Side-chain replacements in a minibinder against thioredoxin domain-containing protein 17-like

The target was thioredoxin domain-containing protein 17-like, from Aculeata.

Target sequence: MVPSMERRYVQGYEKFLEVTNLGSIQEHPDYVLFTGTKLPDTGKSWCSDCVEAEPFIEAGFADAPQDTVLLIVEVGDRAFWKDPNCPFRTDRCTRLKVLPTLVKWRTEKRLEGSILLHNWCL

Starting minibinder sequence: QEEEEEEEMSEEERRRRRRIIRLIAELLFFINIVAWLIEDGNMTEEMIERAKKKAREIIKEIIKEIAQ

The predicted pose of the binder on its target:
């Protein structure tokens, strides 16, 4: 038995589609975190907001049931993400505007890093 | 006139504001994730009390930054 929640890691849009489009309802994640890809030099994401949010997100899930699944999606490098045609931005299911974005999968509920306050204060 | 004091205060104000924004982001991430877990029926009373304590700690840090 896993004493803590399950974390799954995928790299890039095609792998994200494979994991989310091929799974049955029992196999899909409960939550998805979209984050900037980690740099080989540092082992840290190029996305500083993503790095800063990691401990906050970990703290939020600290007491999650062990059958909870979080899918962590590294979206790609900075150039890929900054392209306005980035598929994570244009896909109707993701429509990402900012990194990090944490989604309660298959719902409209999401937490967006640096613009979270704009959405809640408006 | 010299604008060095305004630039210096603006820079310090920007750093303080960034610290406050980061603490607010921490609080919102934490509260929303916990709320999602509660909605799914997945938290015991002890878990909820730990979450409340953590939220209070973050709020105290925000108040400390605002009071400076």
């Amino acid at each position: 038995m896993v004493p803590s929640m399950e974390r799954r890691y995928v790299q890039g849009y095609e792998k994200f589609l494979e994991v989310t489009n091929l799974g049955s309802i029992q196999e899909h994640p409960d939550y998805v975190l979209f984050t900037g890809t980690k740099l080989p030099d540092t082992g840290k994401s190029w996305c500083s907001d993503c790095v800063e949010a990691e401990p906050f997100i970990e703290a939020g899930f600290a007491d999650a049931p062990q059958d909870t699944v979080l899918l962590i999606v590294e979206v790609g490098d900075r150039a890929f993400w900054k392209d306005p045609n980035c598929p994570f931005r244009t896909d109707r299911c993701t429509r990402l505007k900012v990194l990090p974005t944490l989604v309660k999968w298959r719902t409209e509920k999401r937490l967006e890093g640096s613009i979270l306050l704009h959405n809640w204060c408006l | 006139q010299e604008e060095e004091e305004e630039e210096e205060m603006s820079e310090e104000e920007r750093r303080r504001r960034r610290r406050i924004i980061r603490l607010i982001a921490e609080l919102l991430f934490f509260i929303n994730i916990v709320a999602w877990l509660i909605e799914d029926g997945n938290m015991t009373e002890e878990m909820i009390e730990r979450a409340k304590k953590k939220a209070r700690e973050i709020i105290k840090e925000i108040i400390k930054e605002i009071a400076q």

Every structure and binding outcome here is a computed prediction, with no experimental measurement behind it.

Trial 1. With the starting design as the reference, the first replacement was alanine in place of Ile33, a residue on the binder's second helix that packed against the target's Ile57, Gly60, Phe61 and Leu102. Once alanine was in the sequence, predicted affinity was lower. No reliable bound arrangement emerged, probably because a lone methyl group could not fill this hydrophobic pocket.

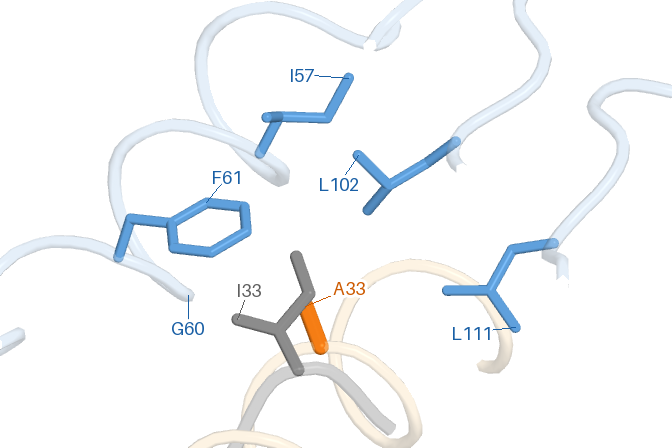
Alanine in place of Ile33, with the old side chain gray, the new one orange, and target residues Ile57, Gly60, Phe61, Leu102 and Leu111 blue. Here and below, any dashes link polar atoms that lie close in one sampled model; a bond that most other predictions lack is treated as absent in the text.

Trial 2. Tryptophan went in place of the binder's Asn32, which rested against the target's Leu111. Modelled binding was worse than that of the reference. Tryptophan reached the same leucine without finding another partner, while the binder's Ile21 lost touch with the target's Leu117. The bulky ring may have nudged the helix out of position.

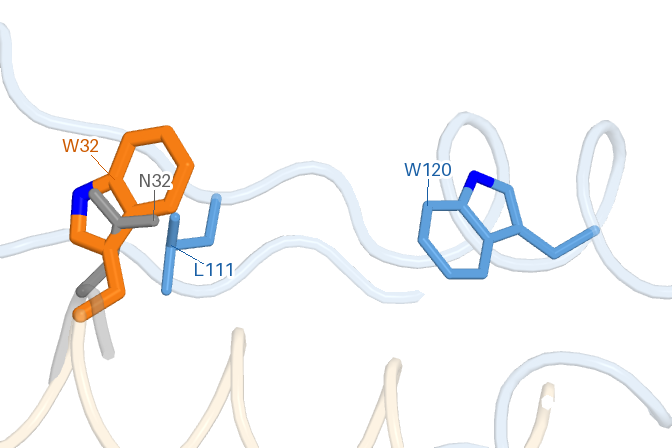
Tryptophan in place of Asn32, shown with the target's Leu111 and Trp120.

Trial 3. Next came leucine in place of Trp36. This second-helix residue lay across the target's strand residues Tyr31, Leu102, Val103, Lys104, Arg110 and Leu111, along with Lys109 in a loop. The resulting binder was predicted to grip far less firmly than the reference. Its position on the target became uncertain, suggesting that leucine could not cover the surface spanned by the broad, flat indole ring.

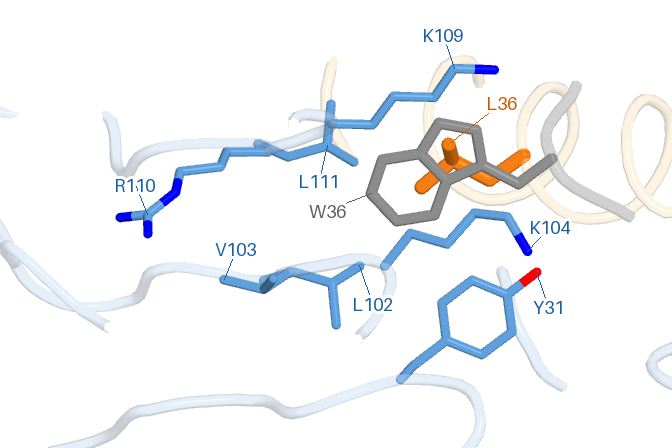
Leucine in place of Trp36, with the target's Tyr31, Leu102 to Lys104, and Lys109 to Leu111.

Trial 4. Threonine was put in place of the binder's Glu39, which formed salt bridges with the target's Lys104 and Lys109. Computed affinity fell. Threonine made no lasting contact, presumably being too short and lacking the charge to attract the lysines. Farther along the helix, the binder's Ile24 picked up the target's Trp120, while Ile21 let go of the target's Leu117.

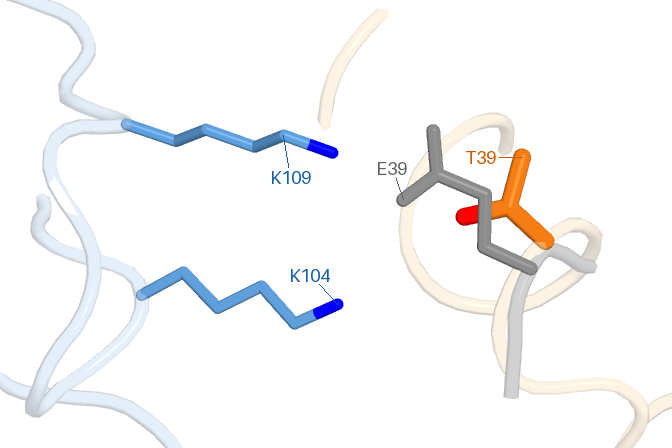
Threonine in place of Glu39, beside the target's Lys104 and Lys109.

Trial 5. This trial had alanine in place of the binder's Leu28, which leaned on the target's Leu117. Predicted binding was about on par with the reference, which was retained. Alanine had no stable partner, and the binder's Glu26 came up against the target's Ala53 and the like-charged Glu52. The leucine contact apparently contributed little in this design.

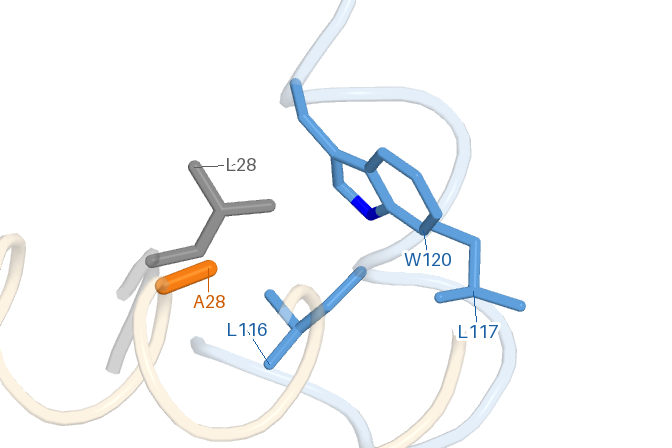
Alanine in place of Leu28, near the target's Leu116, Leu117 and Trp120.

Trial 6. Methionine was tried in place of Trp36, the binder residue spread over the target's strands around Tyr31, Leu102 and Leu111. This gave a binder expected to hold the target less firmly than the reference. The complex could not be modelled with confidence. Methionine is hydrophobic and adaptable, but its thin chain was probably a poor substitute for a rigid double ring.

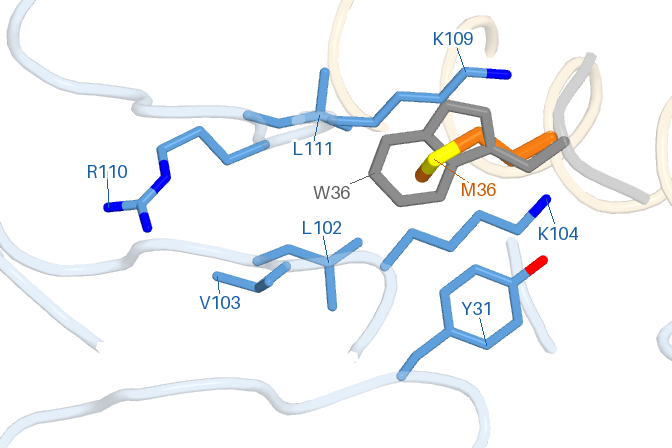
Methionine in place of Trp36, with the target's Tyr31, Leu102 to Lys104, and Lys109 to Leu111.

Trial 7. Asparagine went in place of the binder's Phe30, which lay over Ala59 and Gly60 on a target helix. Predicted affinity was essentially unchanged, and the reference stayed. Asparagine only grazed those residues, while the binder's Ala25 met the target's Phe56 and its Met43 met the target's Asp63 and Pro65. Either the ring mattered little or the new contacts made up for it.

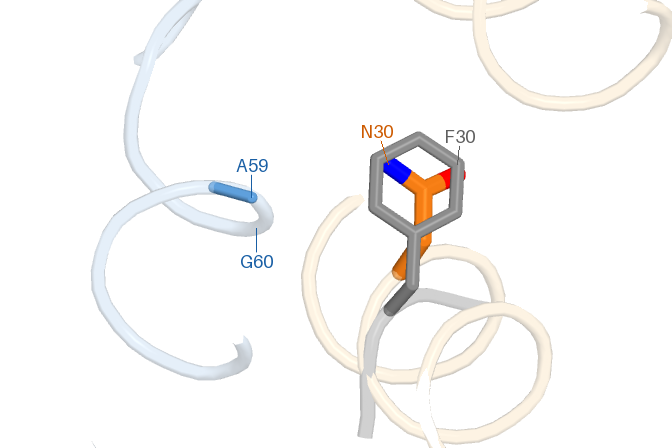
Asparagine in place of Phe30, beside the target's Ala59 and Gly60.

Trial 8. The replacement was leucine in place of Ile33, the binder side chain seated among the target's Ile57, Gly60, Phe61 and Leu102. Computed binding was worse than for the reference, and no dependable docking was found. Leucine has the same atoms as isoleucine but branches one carbon farther out, so the pocket seemed sensitive to shape as well as volume.

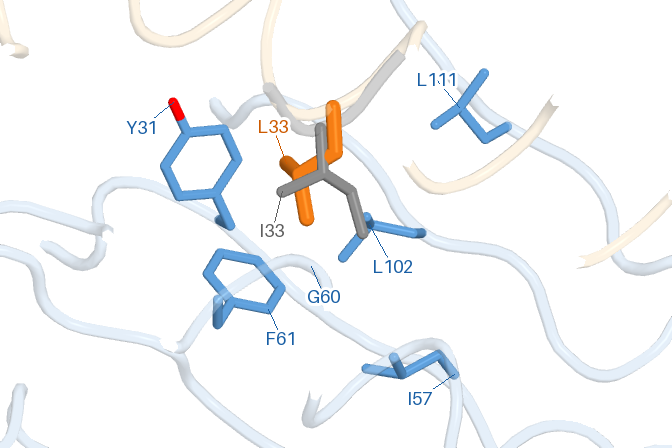
Leucine in place of Ile33, with the target's Tyr31, Ile57, Gly60, Phe61, Leu102 and Leu111.

Trial 9. Phenylalanine was put in place of the binder's Trp36, which covered the target's Tyr31 and neighbouring strand surface. The modelled grip was much weaker than the reference's, with no well-defined complex. Aromatic character alone was apparently insufficient. Taken with leucine and methionine, this pointed to a need for the indole's full size and outline.

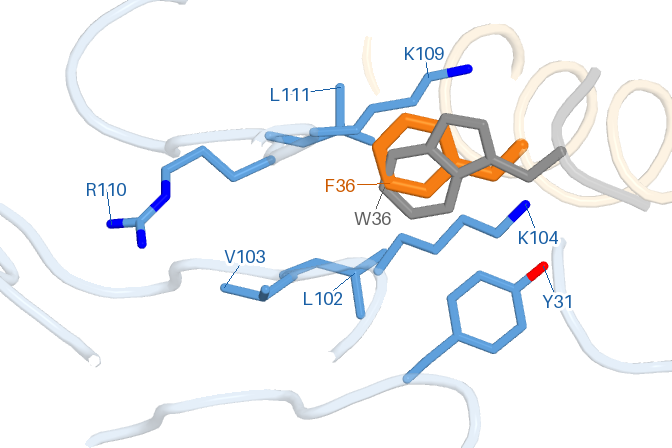
Phenylalanine in place of Trp36, with the target's Tyr31, Leu102 to Lys104, and Lys109 to Leu111.

Trial 10. Methionine went in place of Ala25, a residue on the binder's second helix with no consistent target contact. With methionine in the sequence, predicted affinity was much higher, and this design became the reference. The new side chain packed against the target's Phe56 and Leu117, which lie on different helices. Its length and flexibility probably let it fill a hydrophobic gap that alanine had left open.

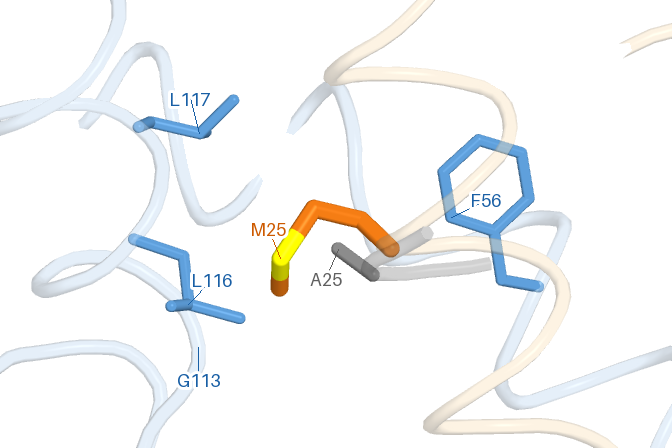
Methionine in place of Ala25, among the target's Phe56, Gly113, Leu116 and Leu117.

Trial 11. On the Met25 design, lysine was tried in place of the binder's Arg22, which both packed against the target's Glu52 and formed a salt bridge with it. Binding was predicted to be worse than that of the reference. Lysine touched the target's Glu52 and Phe56 but made no salt bridge, so arginine's longer reach and forked tip may have mattered. The binder's Leu28 also gained the target's Trp120, and Ile21 lost the target's Cys121.

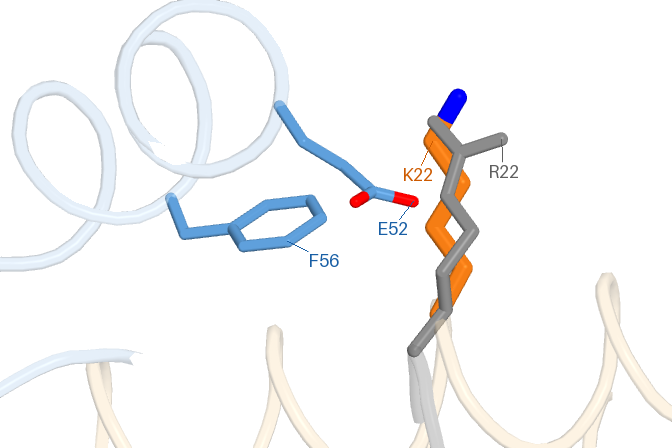
Lysine in place of Arg22, beside the target's Glu52 and Phe56.

Trial 12. Glutamine went in place of the binder's Leu28, which in the current reference had no persistent target contact. The variant was expected to grip less firmly. Glutamine just brushed the target's Glu112, and the binder's Ile21 again lost the target's Cys121. Since alanine had been tolerated earlier, a polar amide near the target's leucines may have been the problem, though the contacts did not settle it.

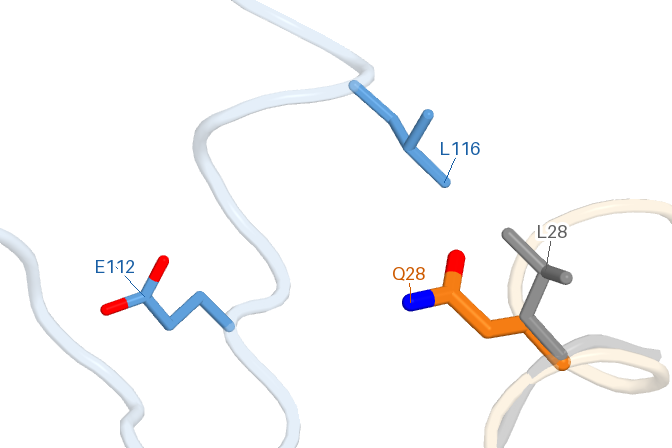
Glutamine in place of Leu28, near the target's Glu112 and Leu116.

Trial 13. Tyrosine was put in place of the binder's Asp40, a salt-bridge partner of the target's Lys104. Modelled affinity dropped. The ring lay against the target's Lys104 and Lys109, and the binder's Leu37 gained the target's Phe61, while its Met43 and Met47 gained the target's Pro65. However, the binder's Arg22 parted from the target's Glu52, and Ile21 from the target's Cys121. The extra packing probably could not repay the lost charge pairs.

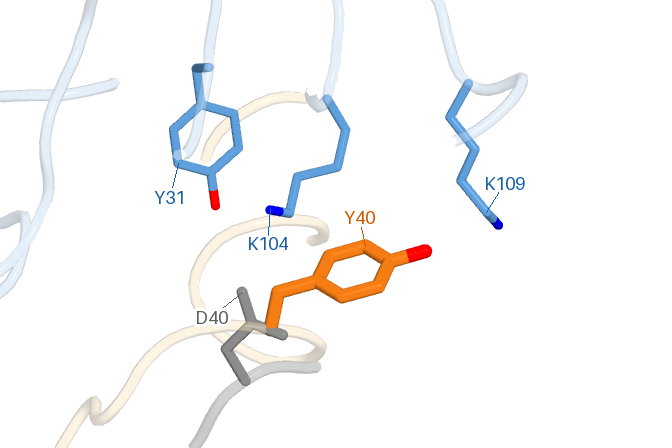
Tyrosine in place of Asp40, with the target's Tyr31, Lys104 and Lys109.

Trial 14. This trial had tyrosine in place of the binder's Val34, which only skimmed the target's Gly60. Predicted binding was far worse than that of the reference, and the binder had no convincing placement. Glycine lets a neighbouring helix approach closely, so there may have been no room for a large ring. Disturbance of the binder's own packing was also possible.

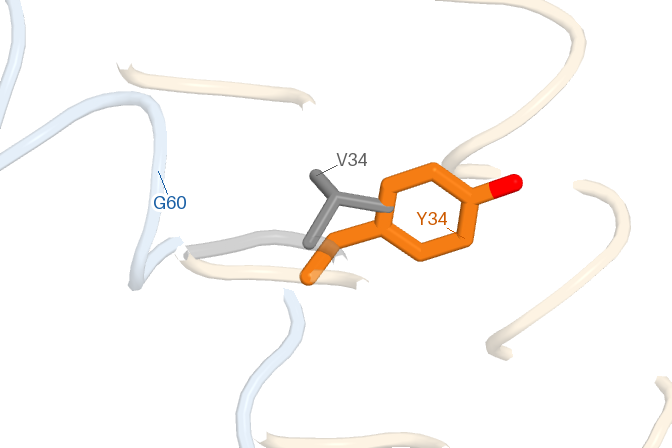
Tyrosine in place of Val34, next to the target's Gly60.

Trial 15. Phenylalanine in place of Trp36 was tested again, now with Met25 present. The binder's tryptophan still covered the same target surface around Tyr31, Leu102 and Leu111. The result was a binder computed to hold on far less firmly than the reference. Its docking was again uncertain, so the added packing at position 25 apparently could not compensate for the smaller ring.

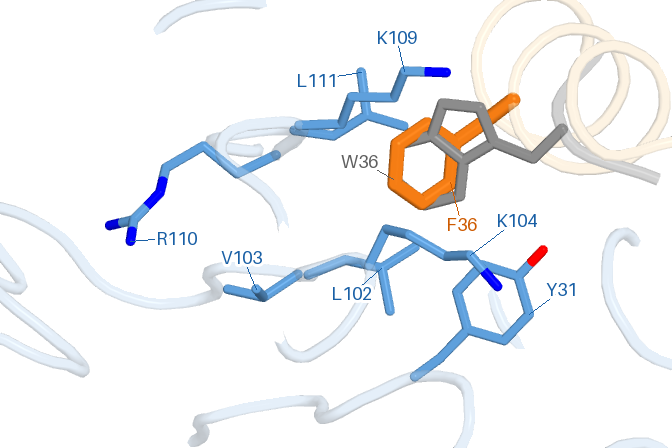
Phenylalanine in place of Trp36, with the target's Tyr31, Leu102 to Lys104, and Lys109 to Leu111.

Trial 16. Methionine went in place of the binder's Ile33, still nestled against the target's Ile57, Gly60, Phe61 and Leu102. Predicted affinity was much lower, and no trustworthy complex was obtained. With smaller, differently branched and unbranched side chains all faring worse, the likely explanation was a close fit to isoleucine's compact, beta-branched shape.

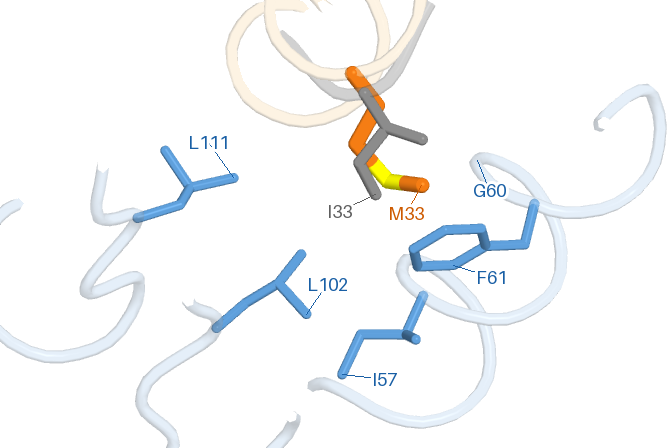
Methionine in place of Ile33, with the target's Ile57, Gly60, Phe61, Leu102 and Leu111.

Trial 17. Arginine was tried in place of the binder's Ile21, which in the reference packed against the target's Leu117, Trp120 and Cys121. Modelled binding was better, and the design carrying Arg21 and Met25 became the reference. Arginine formed a salt bridge with the target's Glu52, while the binder's Arg22 gained the target's Phe56 and its Leu28 gained the target's Trp120. Pairing with this acidic part of the target seemed worth more than the isoleucine's packing.

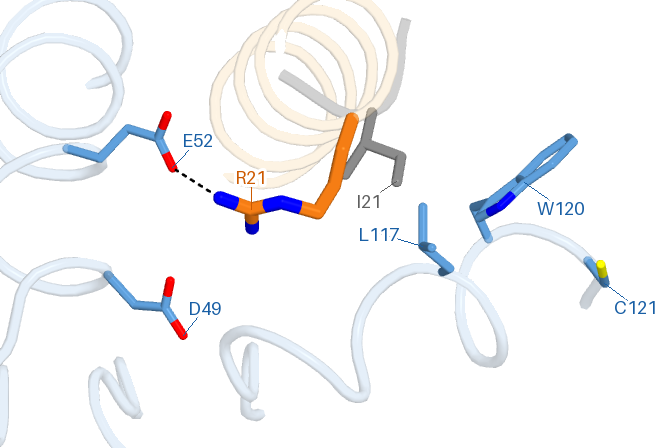
Arginine in place of Ile21, with the target's Asp49, Glu52, Leu117, Trp120 and Cys121.

Trial 18. Glycine went in place of the binder's Glu26, which rested on the target's Phe56. This yielded a binder predicted to grip more firmly than the reference, and the replacement was kept. Glycine hardly touched that ring. The binder's Ile58, on its third helix, now packed against it, while the binder's Phe29 left it and gained the target's Pro100. The binder's Met25 also reached the target's Asp49. Glycine usually costs helix stability, but clearing space and removing a negative charge near the target's Glu52 may have outweighed that.

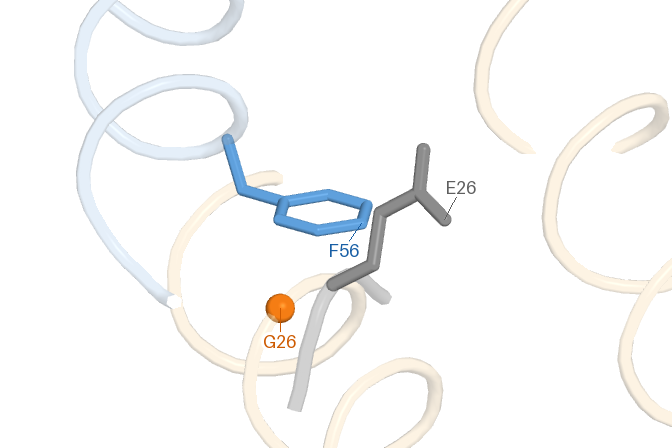
Glycine in place of Glu26, beside the target's Phe56.

The best design overall carried Arg21, Met25 and Gly26. It was predicted to bind far better than the starting design, with a confidently modelled interface.

Final sequence: QEEEEEEEMSEEERRRRRRIRRLIMGLLFFINIVAWLIEDGNMTEEMIERAKKKAREIIKEIIKEIAQ

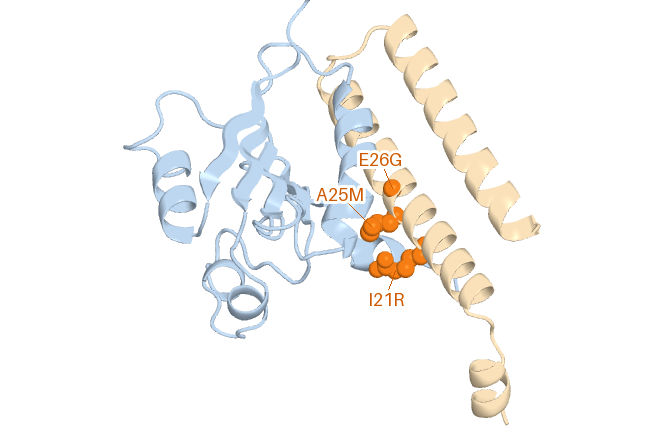
The whole final complex, with the target pale blue, the binder pale orange, and side chains that differ from the start as orange spheres.

For this target, the predictions favored a helix anchored by Ile33 and Trp36. The binder needed isoleucine's shape in the pocket formed by the target's Ile57, Gly60, Phe61 and Leu102, and tryptophan's broad ring over the adjoining strands. Even conservative replacements at either position weakened predicted binding. A long, flexible hydrophobic side chain at binder position 25 gave the largest gain, with Met25 ending up against the target's Asp49, Gly113 and Leu117. The binder's Phe29 also made extensive contacts, though it was never varied.

Around that core, the predictions favored complementary charges. At one end, arginines at binder positions 21 and 22 faced the target's acidic patch, with Arg21 finally pairing with Asp49 and Arg22 resting against Glu52. At the other, the binder's Glu39 and Asp40 paired with the target's Lys109 and Lys104, respectively. Glycine was preferred to glutamate at binder position 26, where it probably left room for the target's Phe56.

In the starting design, the binder tolerated alanine at position 28 and asparagine at position 30. The predictions argued against bulky rings at binder positions 32 and 34, glutamine at 28, lysine at 22, and giving up either acidic side chain at 39 or 40.